Researcher: The target is an HTH arsR-type domain-containing protein from Jeotgalicoccus, possibly just one domain of it, and the binder is a 91-residue minibinder.

Target sequence: MKKLLIIKDLEQLKSISDPFRMKLLGMLAKEAKTGQMLADELDIPRAKVHYHINQLVKNNIITVSHTLEKKSILQKFYQPVAEFIVPDLSILNYRNEEDDFAPHVFKIKTSPYQINALLKDIETLSAEKPLVSNDEHSEFLINVIELNNKMNEEGD

Starting binder sequence: EKEISFEEYDKQFEKILLEIVKTKKPVTVKIEDNLMEISRAYIVRVKKKKGKKILLVNFTLKFYKIVNGKKKYLLTIINALLIEVEEEELQ

A model of the two together, with the target as the first chain:
């Protein structure tokens, strides 16, 4: 399983907007499962599960973790491709033909000290008024996501 | 922090997202023995279309399982949805 998948097109993003597929993703994140296992756990037709599994595979959201042969039948076990699934910011601008600003995604490896210093600088920018007499301002959204968030939570 | 059923989420997820945009309070959805927390919902873009608005809403999904009363992190998805609203629903 990768740490990060960056979604680069709108069809890929739409594939995970379906509430039932989000449910399947949550179940597959817990444990790699076959389509039959999912169908049994959900008490629904196998064909319905396989349709959604095929859509998630087609859109590169899930992949085969491993296979097992059982009674001459190959069983495919699925899992999410990554621990973090994040859209490329350019597709968040869906209508960017009318917008010159292209969003960027940066993946960095840095210390807790450096990231906290950056967050303070961002907070300072959000609190201060511009010193420049130009009254034109744009709104920006800044997301900072820690990718190594392992919760070995004995104490929450 | 509010917890709802998956059926309620499935029927109303656009409304739930817009409510999180307003309140800034997460919503948790129960999925079998797992939890899906919806949070950090923001309107990123607004476009007008024939007396309506199309909102691009960015949001975060975090999945957890419950093990002995404790949350165990599973998966994060940053997602987006186009939501069409009447122009009069602006604040």
């Amino acid at each position: 399983m990768k740490k990060l998948l960056i979604i680069k097109d709108l069809e890929q993003l739409k594939s995970i907007s379906d509430p039932f597929r989000m449910k399947l993703l949550g179940m597959l994140a817990k444990e790699a499962k076959t389509g039959q296992m999912l169908a049994d756990e959900l008490d629904i037709p196998r064909a319905k599960v396989h349709y959604h599994i095929n859509q998630l595979v087609k859109n590169n959201i899930i992949t085969v973790s491993h296979t097992l042969e059982k009674k001459s039948i190959l069983q495919k076990f699925y899992q999410p491709v990554a621990e973090f699934i994040v859209p490329d910011l350019s597709i968040l601008n869906y209508r960017n033909e009318e917008d010159d600003f292209a969003p960027h995604v940066f993946k960095i490896k840095t210390s807790p000290y450096q990231i906290n210093a950056l967050l303070k600088d961002i907070e300072t920018l959000s609190a201060e008024k511009p010193l420049v007499s130009n009254d034109e301002h744009s709104e920006f959204l800044i997301n900072v996501i820690e990718l190594n968030n392992k919760m070995n939570e004995e104490g929450d | 922090e509010k917890e709802i059923s998956f059926e309620e989420y499935d029927k109303q997820f656009e409304k739930i997202l817009l409510e999180i945009v307003k309140t800034k309070k997460p919503v948790t959805v129960k999925i079998e023995d797992n939890l899906m927390e919806i949070s950090r919902a923001y309107i990123v873009r607004v476009k007008k279309k024939k007396g309506k608005k199309i909102l691009l809403v960015n949001f975060t999904l975090k999945f957890y399982k419950i093990v002995n009363g404790k949350k165990k992190y599973l998966l994060t998805i940053i997602n987006a949805l186009l939501i069409e609203v009447e122009e009069e629903e602006l604040q």

What does the site look like?

Modeller: It has a helical part, including target Pro19, Met22, Gly26, Ala29 and Lys30, and a strand running from target Phe84 to Pro87. The binder's fifth strand pairs with that strand through backbone hydrogen bonds, while its first helix, fourth strand and a polar loop meet the helical part. All structures and binding outcomes here are computed predictions, not measurements.

Researcher: Each trial is compared with the reference, the best design so far. What does A80S do in the binder's fifth strand?

Modeller: Computed binding stays about level, so the start remains the reference. Binder Ala80 only grazes target Ser17 and Leu92, and serine adds a small hydroxyl. The variant cannot be placed reliably, so whether that group finds a partner is unknown.

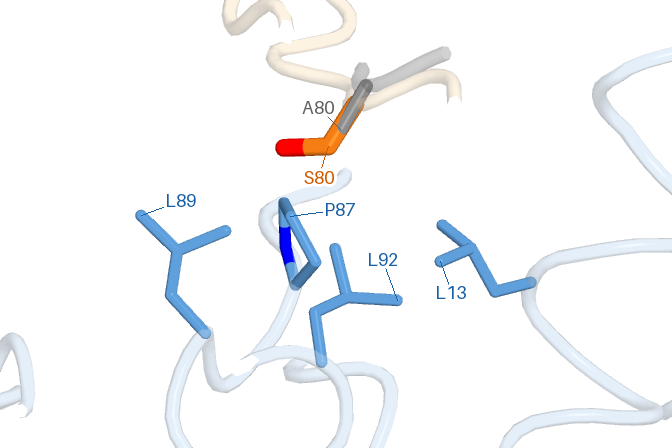
A80S is shown with target Leu13, Pro87, Leu89 and Leu92, with the old side chain gray, the new one orange and target residues blue. In every panel, a dashed line is a polar contact in that particular model; a bond that most other predictions lack is treated as absent in the text.

Researcher: What about F63M, in the fourth strand?

Modeller: The modelled interaction gets weaker. Binder Phe63 lies against target Met22 and Gly26. Glycine has no side chain and leaves a shallow surface that a flat ring may cover better than flexible methionine. That is an inference, since the variant's position is uncertain.

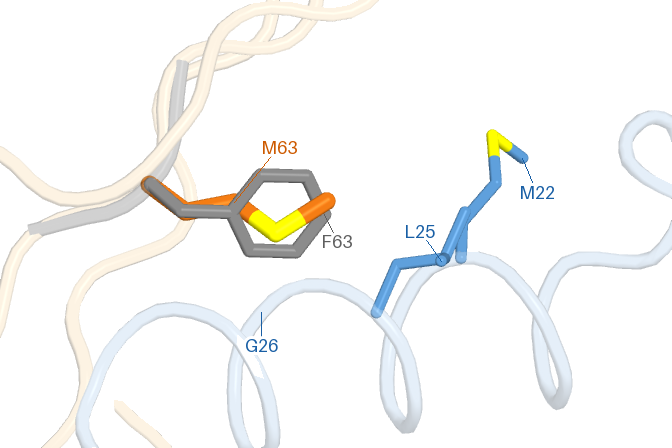
F63M is shown with target Met22, Leu25 and Gly26.

Researcher: And L75K, in the fifth strand?

Modeller: It is predicted to destabilize the complex. Binder Leu75 nestles against target Leu25, Ala29 and Glu83. Lysine could in principle pair with the glutamate, but no dependable structure supports that. Putting a charge beside two nonpolar residues is a plausible cost.

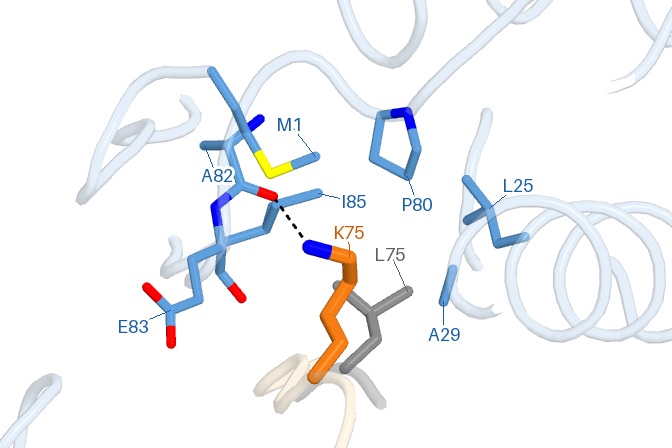
L75K is shown with target Met1, Leu25, Ala29, Pro80, Ala82, Glu83 and Ile85.

Researcher: How does F63I fare?

Modeller: It gives a poorer predicted binder, with no settled arrangement on the target. Isoleucine and methionine are both hydrophobic, so oiliness alone seems insufficient here. The ring's breadth over target Met22 and Gly26 probably matters.

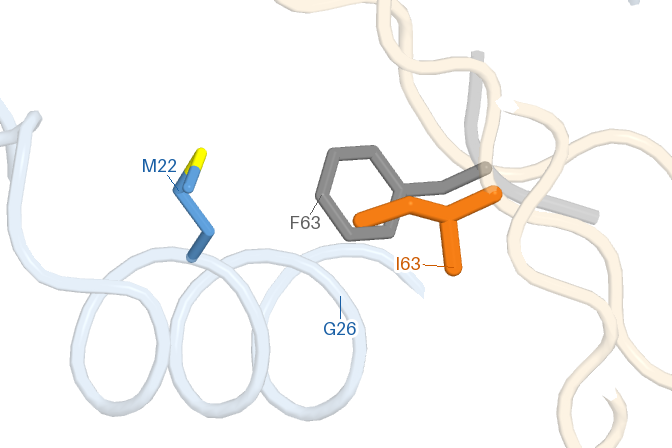
F63I is shown with target Met22 and Gly26.

Researcher: What happens with I77W, in the fifth strand?

Modeller: It is predicted to be harmless, but brings no gain and is not kept. Binder Ile77 rests on target Ile85. Tryptophan is much larger, and the prediction is too uncertain to say where the extra bulk goes.

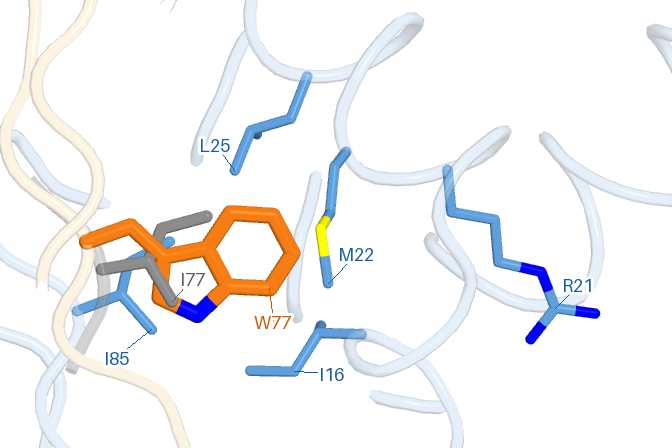
I77W is shown with target Ile16, Arg21, Met22, Leu25 and Ile85.

Researcher: And the pair I78V + E89D?

Modeller: Computed binding is essentially unchanged, and so is the reference. Binder Ile78 shares backbone hydrogen bonding with target Ile85 and touches target Val86, Pro87 and Ile145. Valine also suits strands and might preserve that pairing, although its contacts are unresolved. Binder Glu89 is a loop residue with no lasting partner on the target.

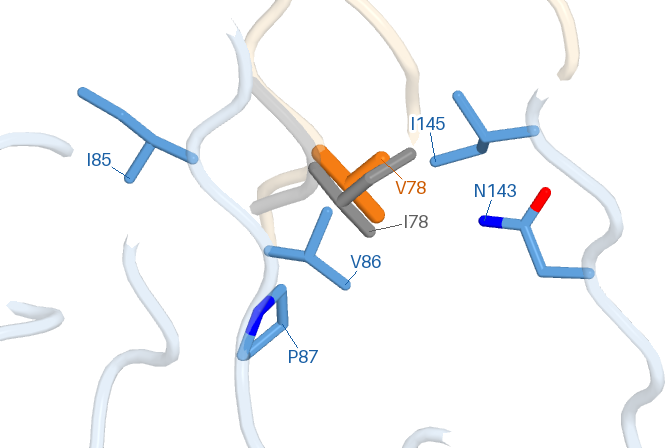
I78V is shown with target Ile85, Val86, Pro87, Asn143 and Ile145.

Researcher: What does L75Y do?

Modeller: Computed binding goes down. Tyrosine brings a rigid ring and a hydroxyl to the place where leucine meets target Leu25, Ala29 and Glu83. Either shape or polarity could be responsible, and there is no trustworthy geometry to separate them.

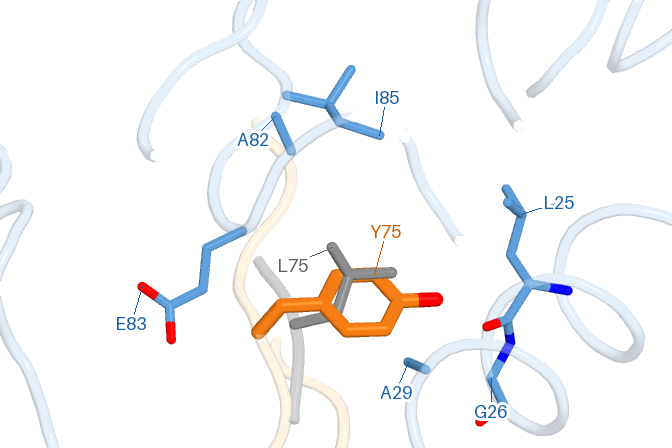
L75Y, with the variant laid onto the earlier design's pose, is shown with target Leu25, Gly26, Ala29, Ala82, Glu83 and Ile85.

Researcher: How about K71E + L75F, both in the fifth strand?

Modeller: Together they are predicted to be harmful. Binder Lys71 only brushes target Glu153, though reversing its charge could introduce repulsion. Neither new side chain can be located with confidence, and neither mutation is isolated. Still, the result fits the idea that binder position 75 prefers leucine's compact, nonpolar shape to a ring or a charge.

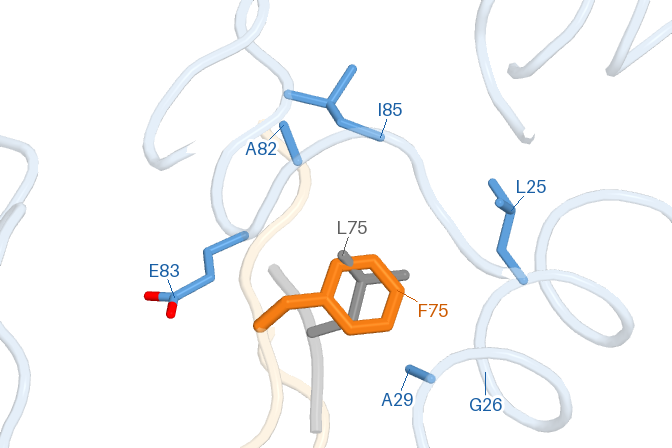
L75F is shown with target Leu25, Gly26, Ala29, Ala82, Glu83 and Ile85.

Researcher: What comes of Y9F, in the first helix?

Modeller: The modelled interaction gets much stronger, and this becomes the reference. Binder Tyr9 touches target Pro19, whereas Phe9 reaches both Pro19 and Lys23. Removing the hydroxyl may let the ring settle against proline and the hydrocarbon part of lysine without burying a polar group.

Other contacts shift too. Binder Phe59 now meets target Met22, binder Tyr73 meets target Phe84, and binder Ile77 meets target Leu25. Meanwhile binder Phe6 leaves target Pro19, and binder Glu32 loses its salt bridge to target Lys23, so the gain may reflect a wider adjustment of the fit.

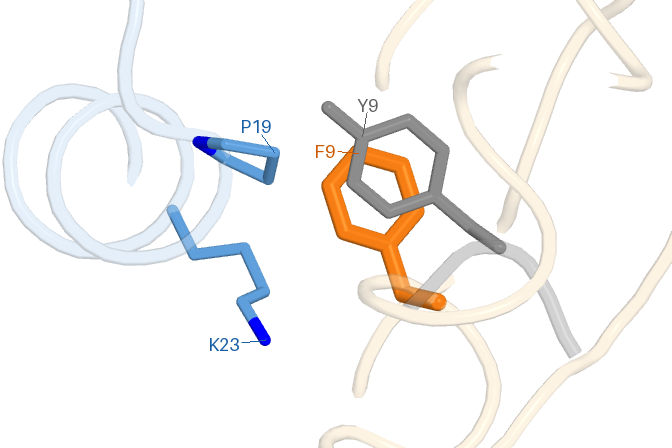
Y9F, with the old binder laid onto the new pose, is shown with target Pro19 and Lys23.

Researcher: With Phe9 in place, what does D33S do in the polar loop?

Modeller: It is predicted to stabilize the complex and is carried forward. The salt bridge from binder Asp33 to target Lys30 becomes a hydrogen bond from Ser33. A small neutral group may satisfy the lysine at a lower cost in shedding water. Binder Phe6 also regains target Pro19 and binder Phe9 reaches target Met22, while binder Leu75 and Ile77 lose touch with target Leu25.

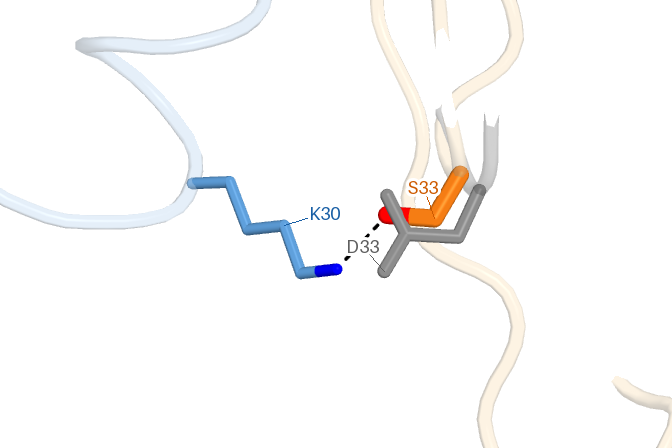
D33S is shown with target Lys30.

Researcher: What about L61M, in the fourth strand?

Modeller: Computed binding drops sharply. Binder Leu61 sits against target Met22, and the variant has no reliable placement. Methionine is similar in size but unbranched and more flexible, so leucine's particular shape may be what this spot needs.

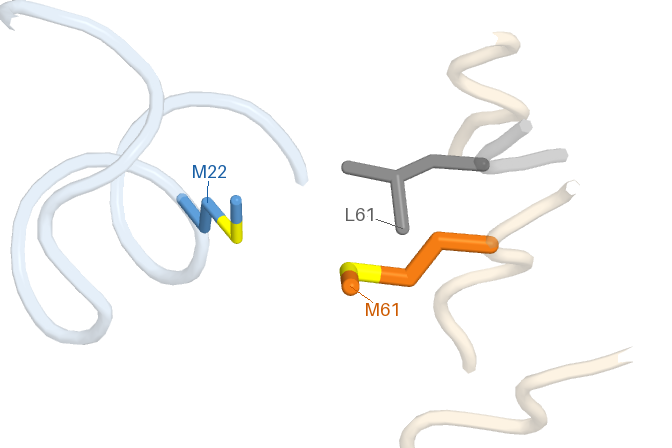
L61M is shown with target Met22.

Researcher: And E88D, near the binder's C-terminus?

Modeller: The mutation is predicted to be neutral and is not kept. Neither glutamate nor the shorter aspartate holds a contact with the target from this loop, which fits the lack of effect.

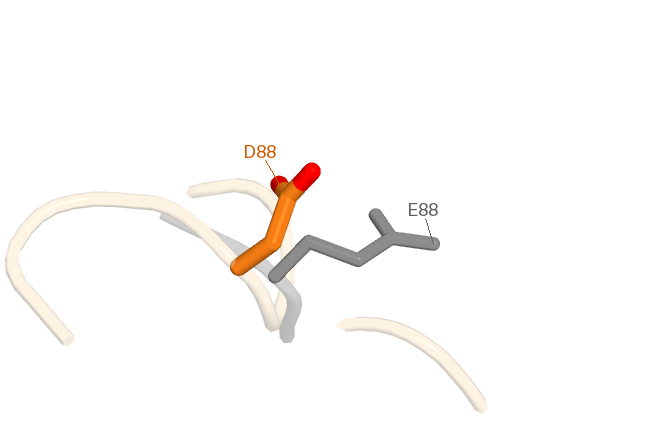
E88D is shown with no target residue close enough to be drawn.

Researcher: How does F59V + A80Y turn out?

Modeller: That variant is a far poorer predicted binder. In the fourth strand, binder Phe59 leans on target Met22, while Val59 has no persistent target contact. Binder Ala80, whose backbone hydrogen-bonds to target Ser17 in the reference, becomes a tyrosine lying against target Pro87, Leu89 and Leu92. Binder Leu56 loses its own contact with that Leu92. This trial alone cannot divide the blame between the mutations.

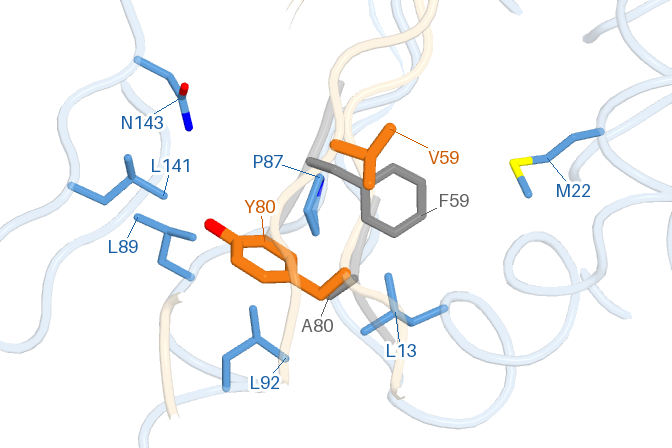
F59V + A80Y is shown with target Leu13, Met22, Pro87, Leu89, Leu92, Leu141 and Asn143.

Researcher: What does F59V do by itself?

Modeller: The modelled interaction again gets much weaker, so this mutation suffices for a large loss. Valine appears too short to replace the ring against target Met22, and new contacts elsewhere, such as binder Ile77 with target Leu25, do not compensate. A80Y evidently fails to rescue it, though the effect of A80Y alone remains unknown.

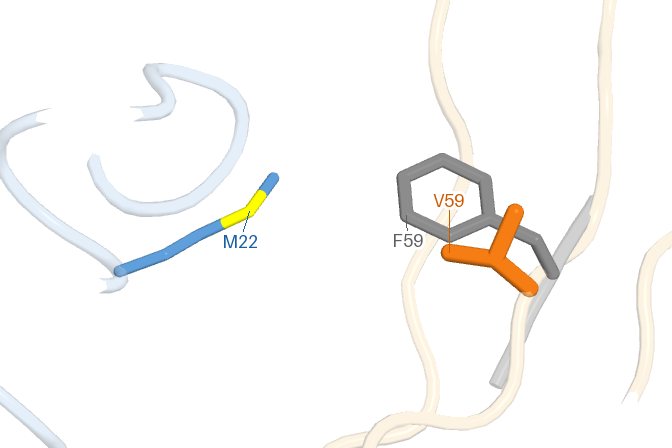
F59V is shown with target Met22.

Researcher: What happens with N34D, in the polar loop?

Modeller: It is predicted to be very harmful. Binder Asn34 hydrogen-bonds to the backbone of target Gly26 and touches target Lys30. Asp34 instead forms salt bridges with target Lys23 and Lys30, but its side chain cannot donate a hydrogen bond as the amide can. Binder Phe9 also loses target Pro19 and Met22. The new charge pairs may draw the binder into a fit that sacrifices more valuable packing.

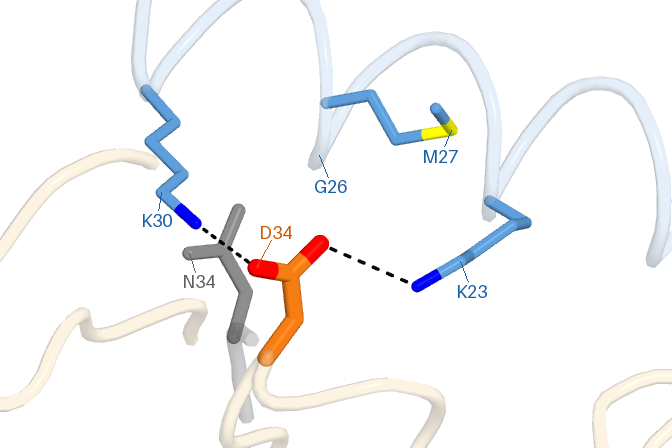
N34D is shown with target Lys23, Gly26, Met27 and Lys30.

Researcher: And D10E + F63Y, in the first helix and fourth strand?

Modeller: Computed binding goes up, and both mutations join the reference. Binder Asp10 hardly reaches target Pro19, while the longer Glu10 rests against it. Binder Tyr63 keeps the ring over target Met22 and Gly26, adds contact with target Leu25, and hydrogen-bonds to the backbone of Met22. Nearby, binder Leu35 gains target Gly26, while binder Ile31 loses target Lys23. Keeping the ring while adding a hydrogen bond is a plausible benefit, but neither mutation can be credited alone.

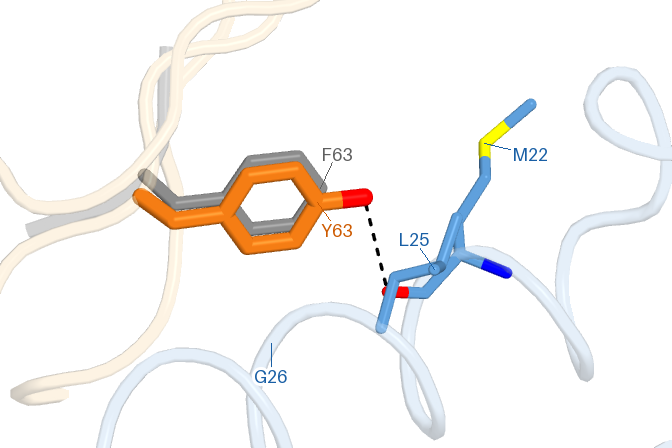
F63Y is shown with target Met22, Leu25 and Gly26.

Researcher: Which design is best overall?

Modeller: The one carrying Y9F + D10E + D33S + F63Y. It is a far better predicted binder than the start, and its interface is modelled with confidence.

Final sequence: EKEISFEEFEKQFEKILLEIVKTKKPVTVKIESNLMEISRAYIVRVKKKKGKKILLVNFTLKYYKIVNGKKKYLLTIINALLIEVEEEELQ

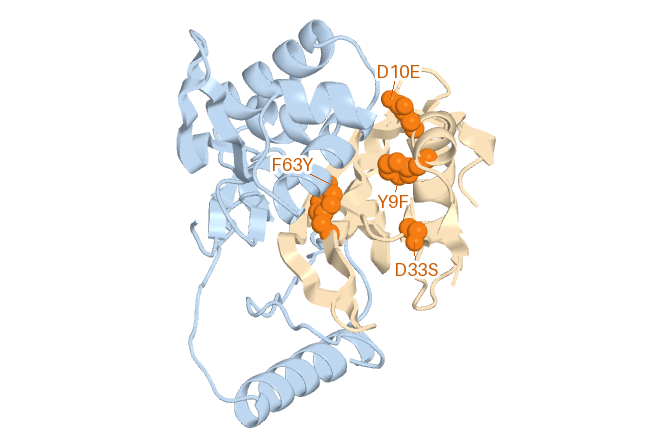
The whole final complex is shown with the target pale blue, the binder pale orange and the side chains that differ from the start as orange spheres.

Researcher: So what does this target want from a binder?

Modeller: The predictions favor well-fitted nonpolar packing around target Pro19 and Met22. On the binder, that means phenylalanine at 9 and 59, leucine at 61, and an aromatic ring at 63, with Tyr63 and Glu10 favored as a pair. Along the target's strand, binder Thr76 and Ile78 supply backbone pairing, and binder Leu75 fits beside target Ala29. In the binder loop facing target Lys30, neutral polar Ser33 and Asn34 are preferred to aspartate.

The predictions argue against shrinking binder Phe59 to valine, putting methionine at 61, removing the ring at 63, or placing lysine or a bulky ring at 75. They also caution against adding salt bridges at the expense of packing around target Pro19 and Met22.